The target is a bacterial glycine cleavage system H protein.

Target sequence: MNIPEELQYTKTHEWVKKIHGNEVSIGITDHAQHQLQDIVYVELPLIGRELKMGAPCAVVESVKAAYDIYAPLSGKVTKINQELRESPQLINEDPYGKGWFLHIEISNPNELADLLSPVQYRTANESEQ

Starting minibinder: DEDEERYEELKDMLEELYDLFYEYGVDKEDLRRAFAILREYHDNGEYDEMRRAYREFVREIKQ

All structures and binding effects described here are computational predictions, and none has been tested by experiment.

Step 1 makes Y7→S and Y22→F in the starting binder, and the predicted effect is strongly negative. Binder Y7, on helix 1, lies against target Q37 and V63 and hydrogen-bonds to D38, including its backbone, while binder Y22 hydrogen-bonds to target R85. The variant has no reliable docked position. Serine probably lacks the reach, and phenylalanine lacks the hydroxyl, but either loss could be responsible.

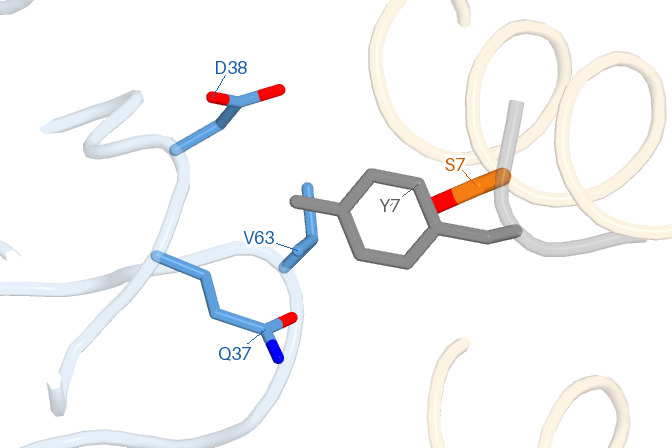
Y7→S near target Q37, D38 and V63, with the old side chain gray, the new one orange and target residues blue. Only one of the repeated predictions is pictured each time, with dashes for its possible hydrogen bonds; some don't hold up in repeat predictions, and the text doesn't count them.

Step 2 combines K28→L, L31→K and R39→H on helix 2 and is predicted to be severely damaging. In the baseline, K28 forms a salt bridge with target E43, and L31 makes no consistent contact. R39 pairs with target E61, hydrogen-bonds to the backbone of S62 and V63, and rests on A65. Histidine is shorter and mostly neutral, which may help explain why the model cannot place this binder confidently.

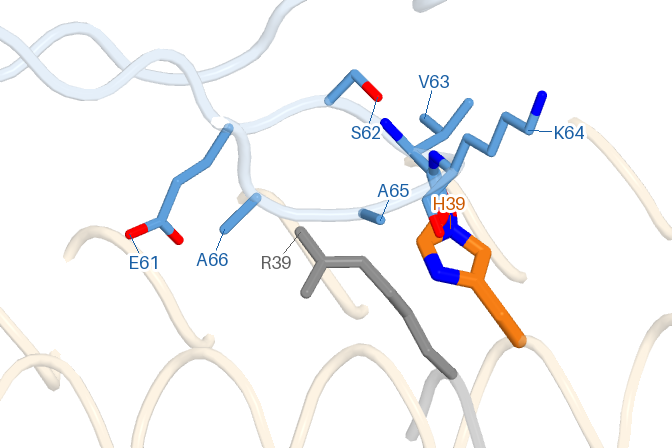
R39→H beside target residues E61 through A66.

With L31→I and R39→Y, step 3 is far less likely to bind, by the model, and its placement is uncertain. The first mutation is conservative and away from any stable contact. Suspicion therefore falls on tyrosine, which cannot supply arginine's charge to target E61.

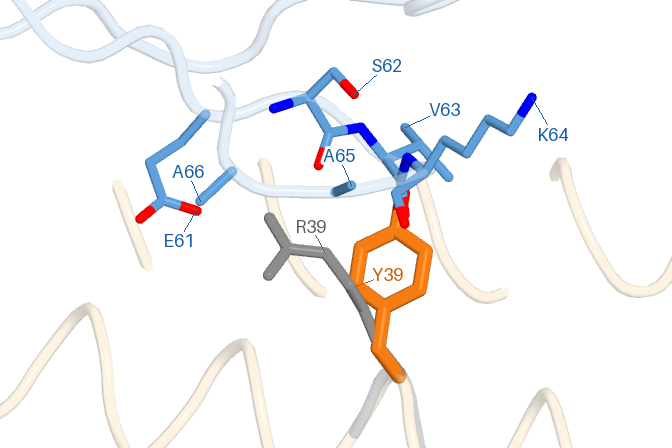
R39→Y, overlaid on the earlier design's pose, beside target residues E61 through A66.

Step 4 pairs L31→F with R39→Y and is expected to reduce affinity sharply. Again no dependable complex emerges. Two different hydrophobic residues at binder position 31 give the same result, which points toward the shared loss of R39 without isolating it.

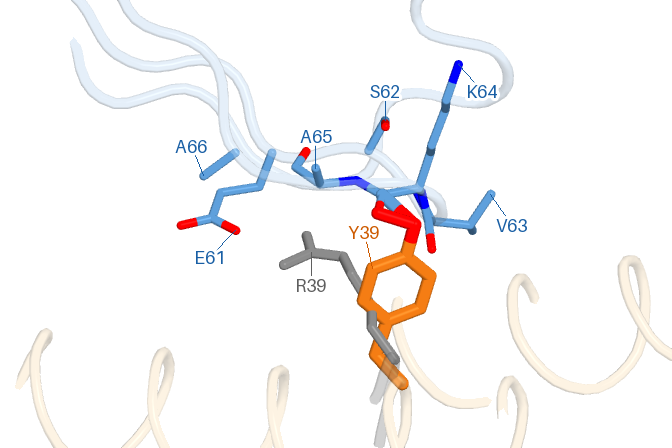
R39→Y beside target residues E61 through A66.

Step 5 introduces Y18→R and F35→I, and the predicted effect is strongly positive. On helix 1, Y18 lay against target Y41 and hydrogen-bonded to the R85 backbone; R18 instead bonds to the V40 backbone and touches P88. On helix 2, I35 keeps phenylalanine's contact with target E61 but not with V40.

Nearby, binder F21 and R32 gain contact with target Y41, and R32 also reaches V59. Binder R32 loses its salt bridge to E43, Y22 its hydrogen bond to R85, and L14 its contact with V63. Removing two bulky rings may let the helices settle better against the target's strands, though the credit cannot be divided. This design becomes the baseline.

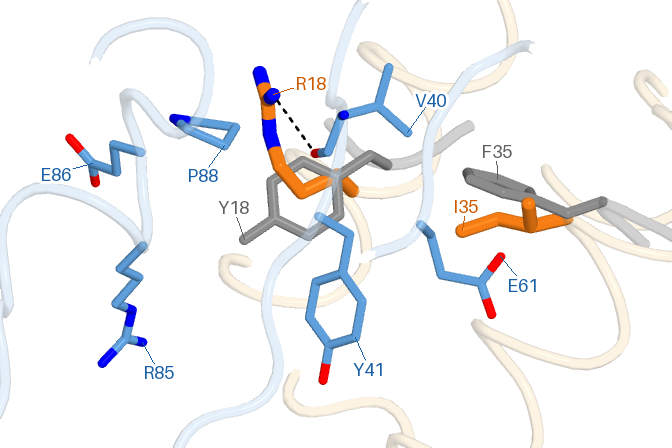
Y18→R and F35→I among target V40, Y41, E61, R85, E86 and P88.

Step 6, with L10→I, F21→A and K28→S, is predicted to be advantageous. Each mutated residue actually does less: I10 only grazes target V63, A21 gives up Y41, and S28 trades the E43 salt bridge for faint contact with Y41 and E43. The gains lie elsewhere, as binder Y22 settles on Y41 and hydrogen-bonds to the R85 backbone, while binder R32 lies against E61. Trimming side chains may make room for this arrangement. All three mutations are carried forward.

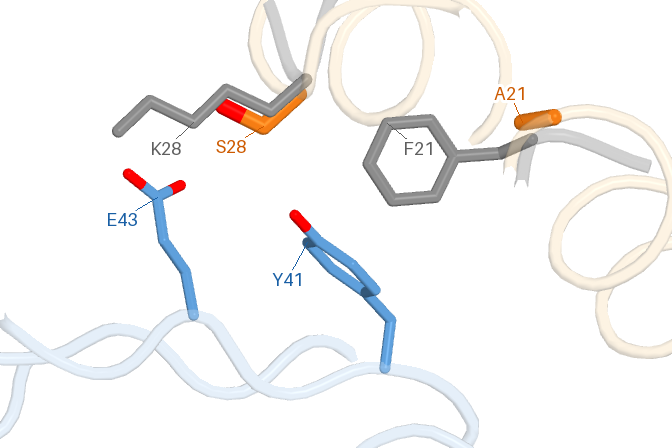
K28→S and F21→A near target Y41 and E43.

Step 7 tries R18→L and S28→G, which is expected to reduce affinity greatly. Leucine still touches target P88, but loses the Y41 contact the baseline arginine makes and cannot hydrogen-bond to the V40 backbone. G28 merely brushes Y41. Binder Y22 also loses Y41 and its backbone bond to R85, and binder E15 leaves V40; new contacts from L14 to target V63 and Y22 to target E86 apparently do not compensate. R18 may anchor this region, although glycine could also loosen helix 2.

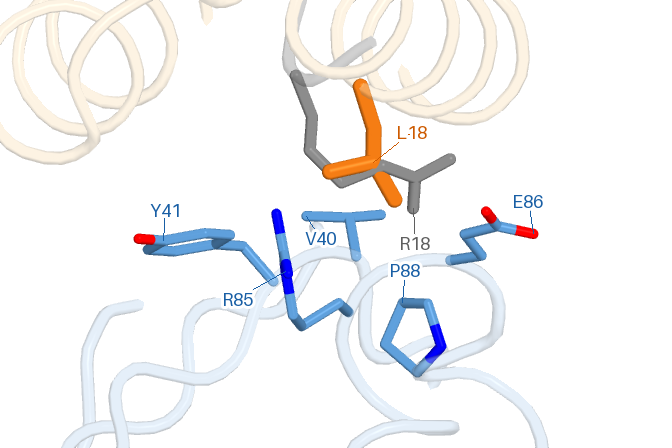
R18→L among target V40, Y41, R85, E86 and P88.

Step 8 brings E15→D, R32→L and R39→V, with a strongly negative predicted effect. In the baseline, E15 touches target V40, R32 lies across Y41, V59 and E61, and both arginines form salt bridges with E61. Replacing them with hydrophobic residues removes both partners of that carboxylate, a plausible reason why no convincing docking remains.

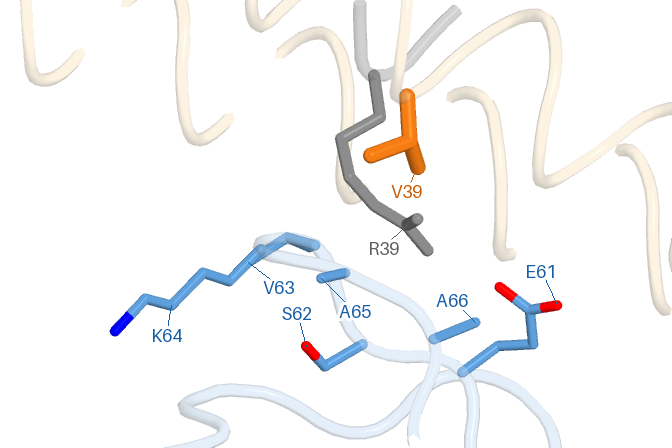
R39→V beside target residues E61 through A66.

In step 9, Y7→W, Y22→K and R39→I make the design much less likely to bind, by the model. Its position on the target is unresolved. Tryptophan lacks the hydroxyl that Y7 offers target D38, lysine brings positive charge toward target R85, and isoleucine cannot hydrogen-bond to the S62–V63 backbone. Any of these might be enough.

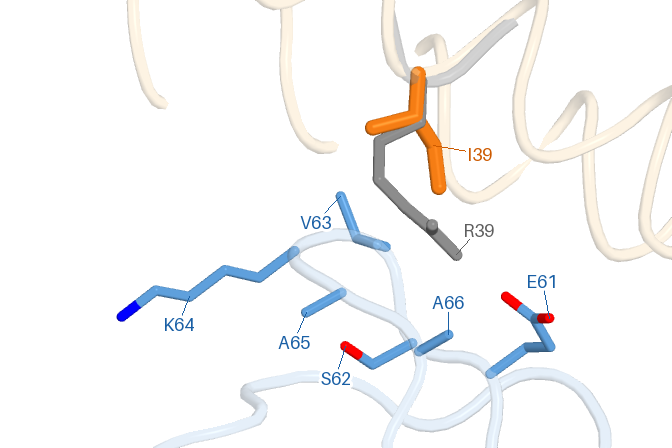
R39→I, overlaid on the earlier design's pose, beside target residues E61 through A66.

Y7→E and S28→T, in step 10, are predicted to be highly damaging, leaving no trustworthy pose. Binder S28 has little contact to lose, so position 7 is the likelier cause. Glutamate removes the ring that covers target V63 and would put a negative charge beside D38.

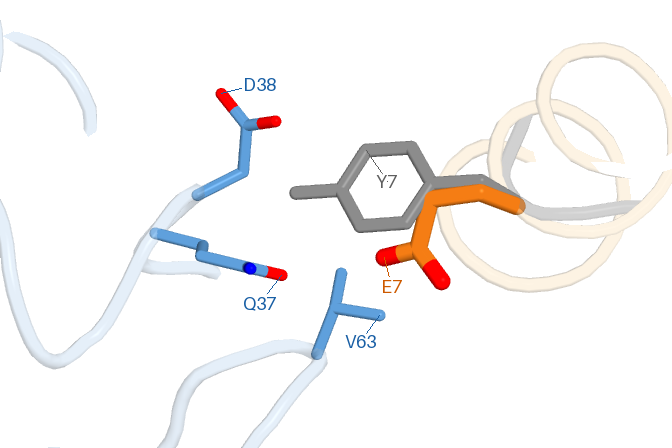
Y7→E, overlaid on the earlier design's pose, near target Q37, D38 and V63.

Step 11 makes Y22→E and L31→H, and a large drop in affinity is expected. H31 retains the contact that leucine now makes with target Y41. E22 still touches target R85, but loses Y41 and the backbone hydrogen bond, and sits close to the negatively charged E86. Binder R18 gains a bond to the E86 backbone, and binder L14 and I35 gain contacts, while E15 leaves target V40. Charge repulsion and the missing ring probably outweigh those gains.

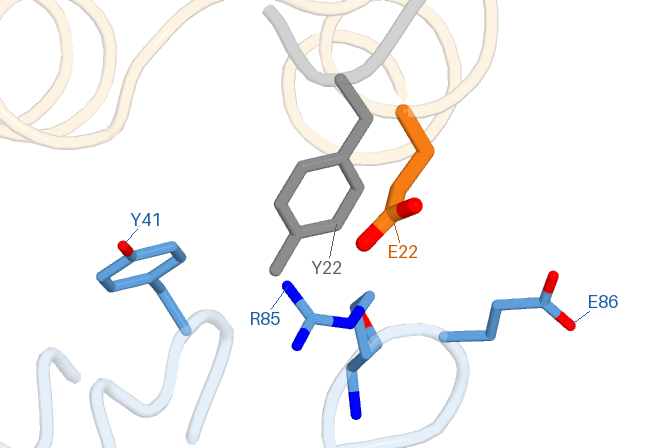
Y22→E near target Y41, R85 and E86.

For step 12, Y7→W, K11→L and L14→V, the predicted effect is strongly negative. These residues line one face of helix 1. Baseline K11 forms a salt bridge with target D38 and lies against V63, while L14 touches V40. The model finds no reliable arrangement, perhaps because D38 loses both the hydroxyl and the charge that suit it, and valine has less reach toward V40.

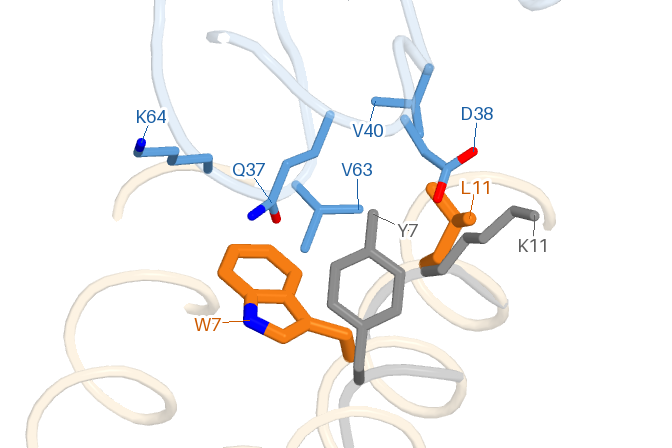
Y7→W and K11→L, overlaid on the earlier design's pose, near target Q37, D38, V40, V63 and K64.

Step 13 applies Y7→F, K11→E and I35→E and is predicted to be very damaging. Phenylalanine keeps the ring but cannot hydrogen-bond to target D38. The new glutamates would face target D38 and E61, so repulsion may contribute to the uncertain docking. This step therefore cannot show how much the hydroxyl alone matters.

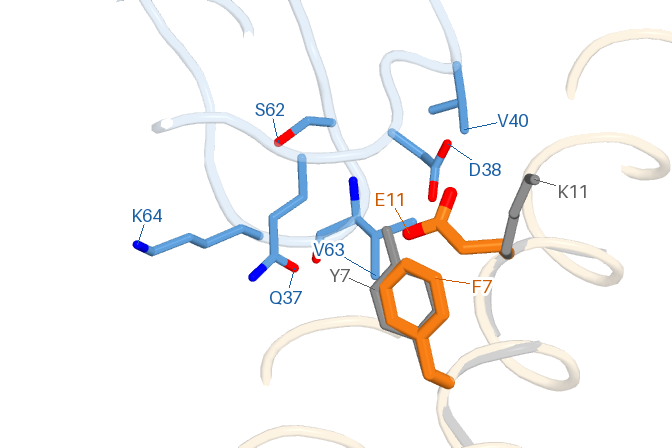
Y7→F and K11→E, overlaid on the earlier design's pose, near target Q37, D38, V40, S62, V63 and K64.

Step 14, with I10→L, E15→I and E46→Q, is expected to enhance affinity. Restoring leucine at binder position 10 brings back full contact with target V63. I15 touches target V40 as glutamate did, but offers a nonpolar surface better matched to valine. Binder position 46, in a loop, has no consistent contact before or after, and R18 loses target P88. Better hydrophobic packing is the likely explanation, and the three mutations enter the baseline together.

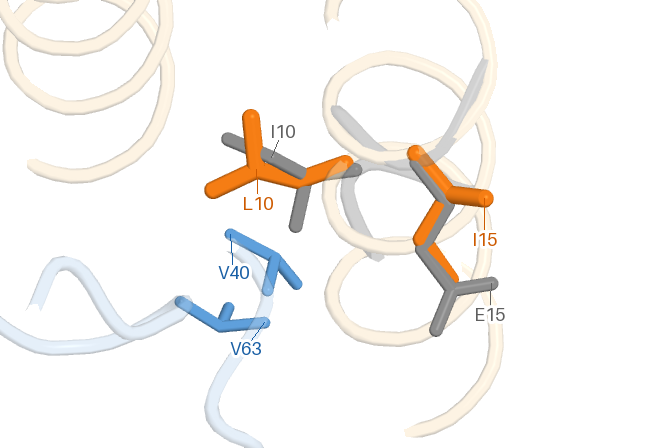
E15→I and I10→L against target V40 and V63.

After K11→R and R39→Q in step 15, the design is less likely to bind, by the model. R11 preserves the salt bridge with target D38. Q39 keeps the hydrogen bonds to the S62–V63 backbone and lies along that target loop, but loses the salt bridge with E61. Binder R32 also loses its packing against E61, while L14 gains target V63. The pose survives, unlike with the other replacements of R39, suggesting that the backbone bonds help position the binder and the charge adds predicted strength.

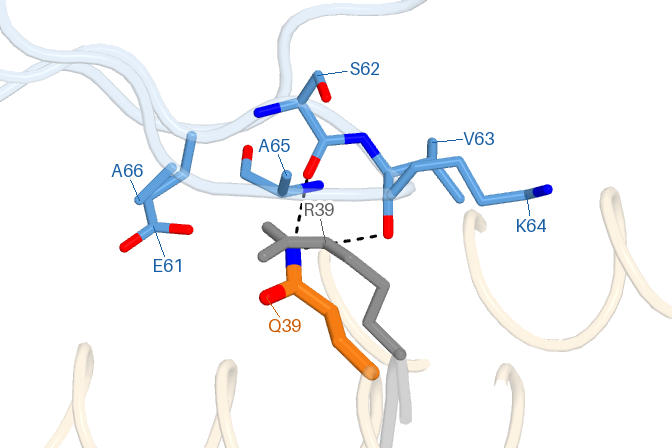
R39→Q beside target residues E61 through A66.

Step 16 combines Y7→H, I15→Q and I35→Q, and the predicted effect is strongly negative, with no confident placement. Histidine may be too short to reproduce tyrosine's bonds to target D38. The glutamines replace hydrophobic side chains that rest on target V40 and E61, so the blame may be shared.

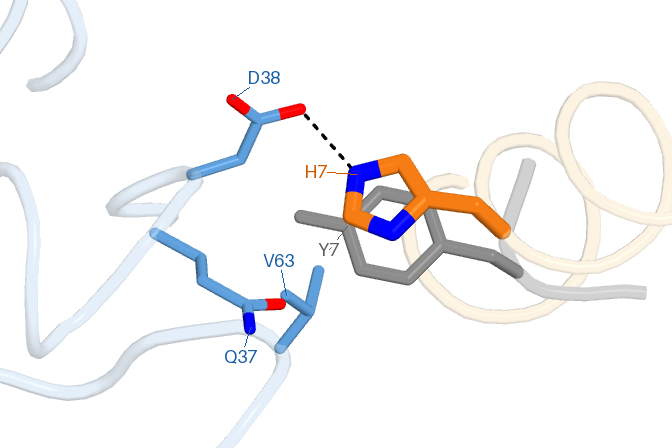
Y7→H near target Q37, D38 and V63.

The best design is the baseline from step 14, which has a confidently modeled interface and is predicted to bind far better than the start. It carries E15→I, Y18→R, F21→A, K28→S, F35→I and E46→Q.

Final minibinder: DEDEERYEELKDMLIELRDLAYEYGVDSEDLRRAIAILREYHDNGQYDEMRRAYREFVREIKQ

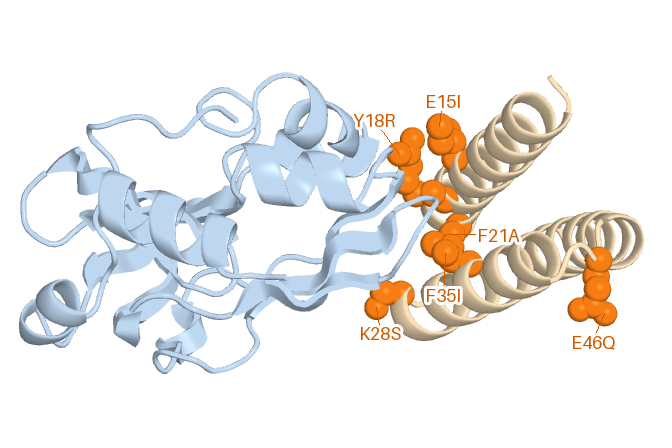
The final complex, with the target pale blue, the binder pale orange and side chains that differ from the start shown as orange spheres.

The predictions favor a binder that meets the target's acidic residues with positive charges and hydrogen-bond donors. Binder Y7 and K11 serve target D38, while R32 and R39 serve E61, with R39 also bonding to the S62–V63 backbone. Binder L10, L14 and I15 supply hydrophobic cover for target V63 and V40, and I35 rests on E61. Around target Y41, the favored arrangement has binder R18 bonding to the V40 backbone, Y22 bonding to the R85 backbone, L31 touching the ring, and small residues at 21 and 28.

The predictions disfavor acidic side chains facing target D38, E61 or E86, and hydrophobic replacements for the interface arginines. Every variant that replaces binder Y7 or R39 fares worse, so both are best kept, although these preferences all come from mutations made in combination.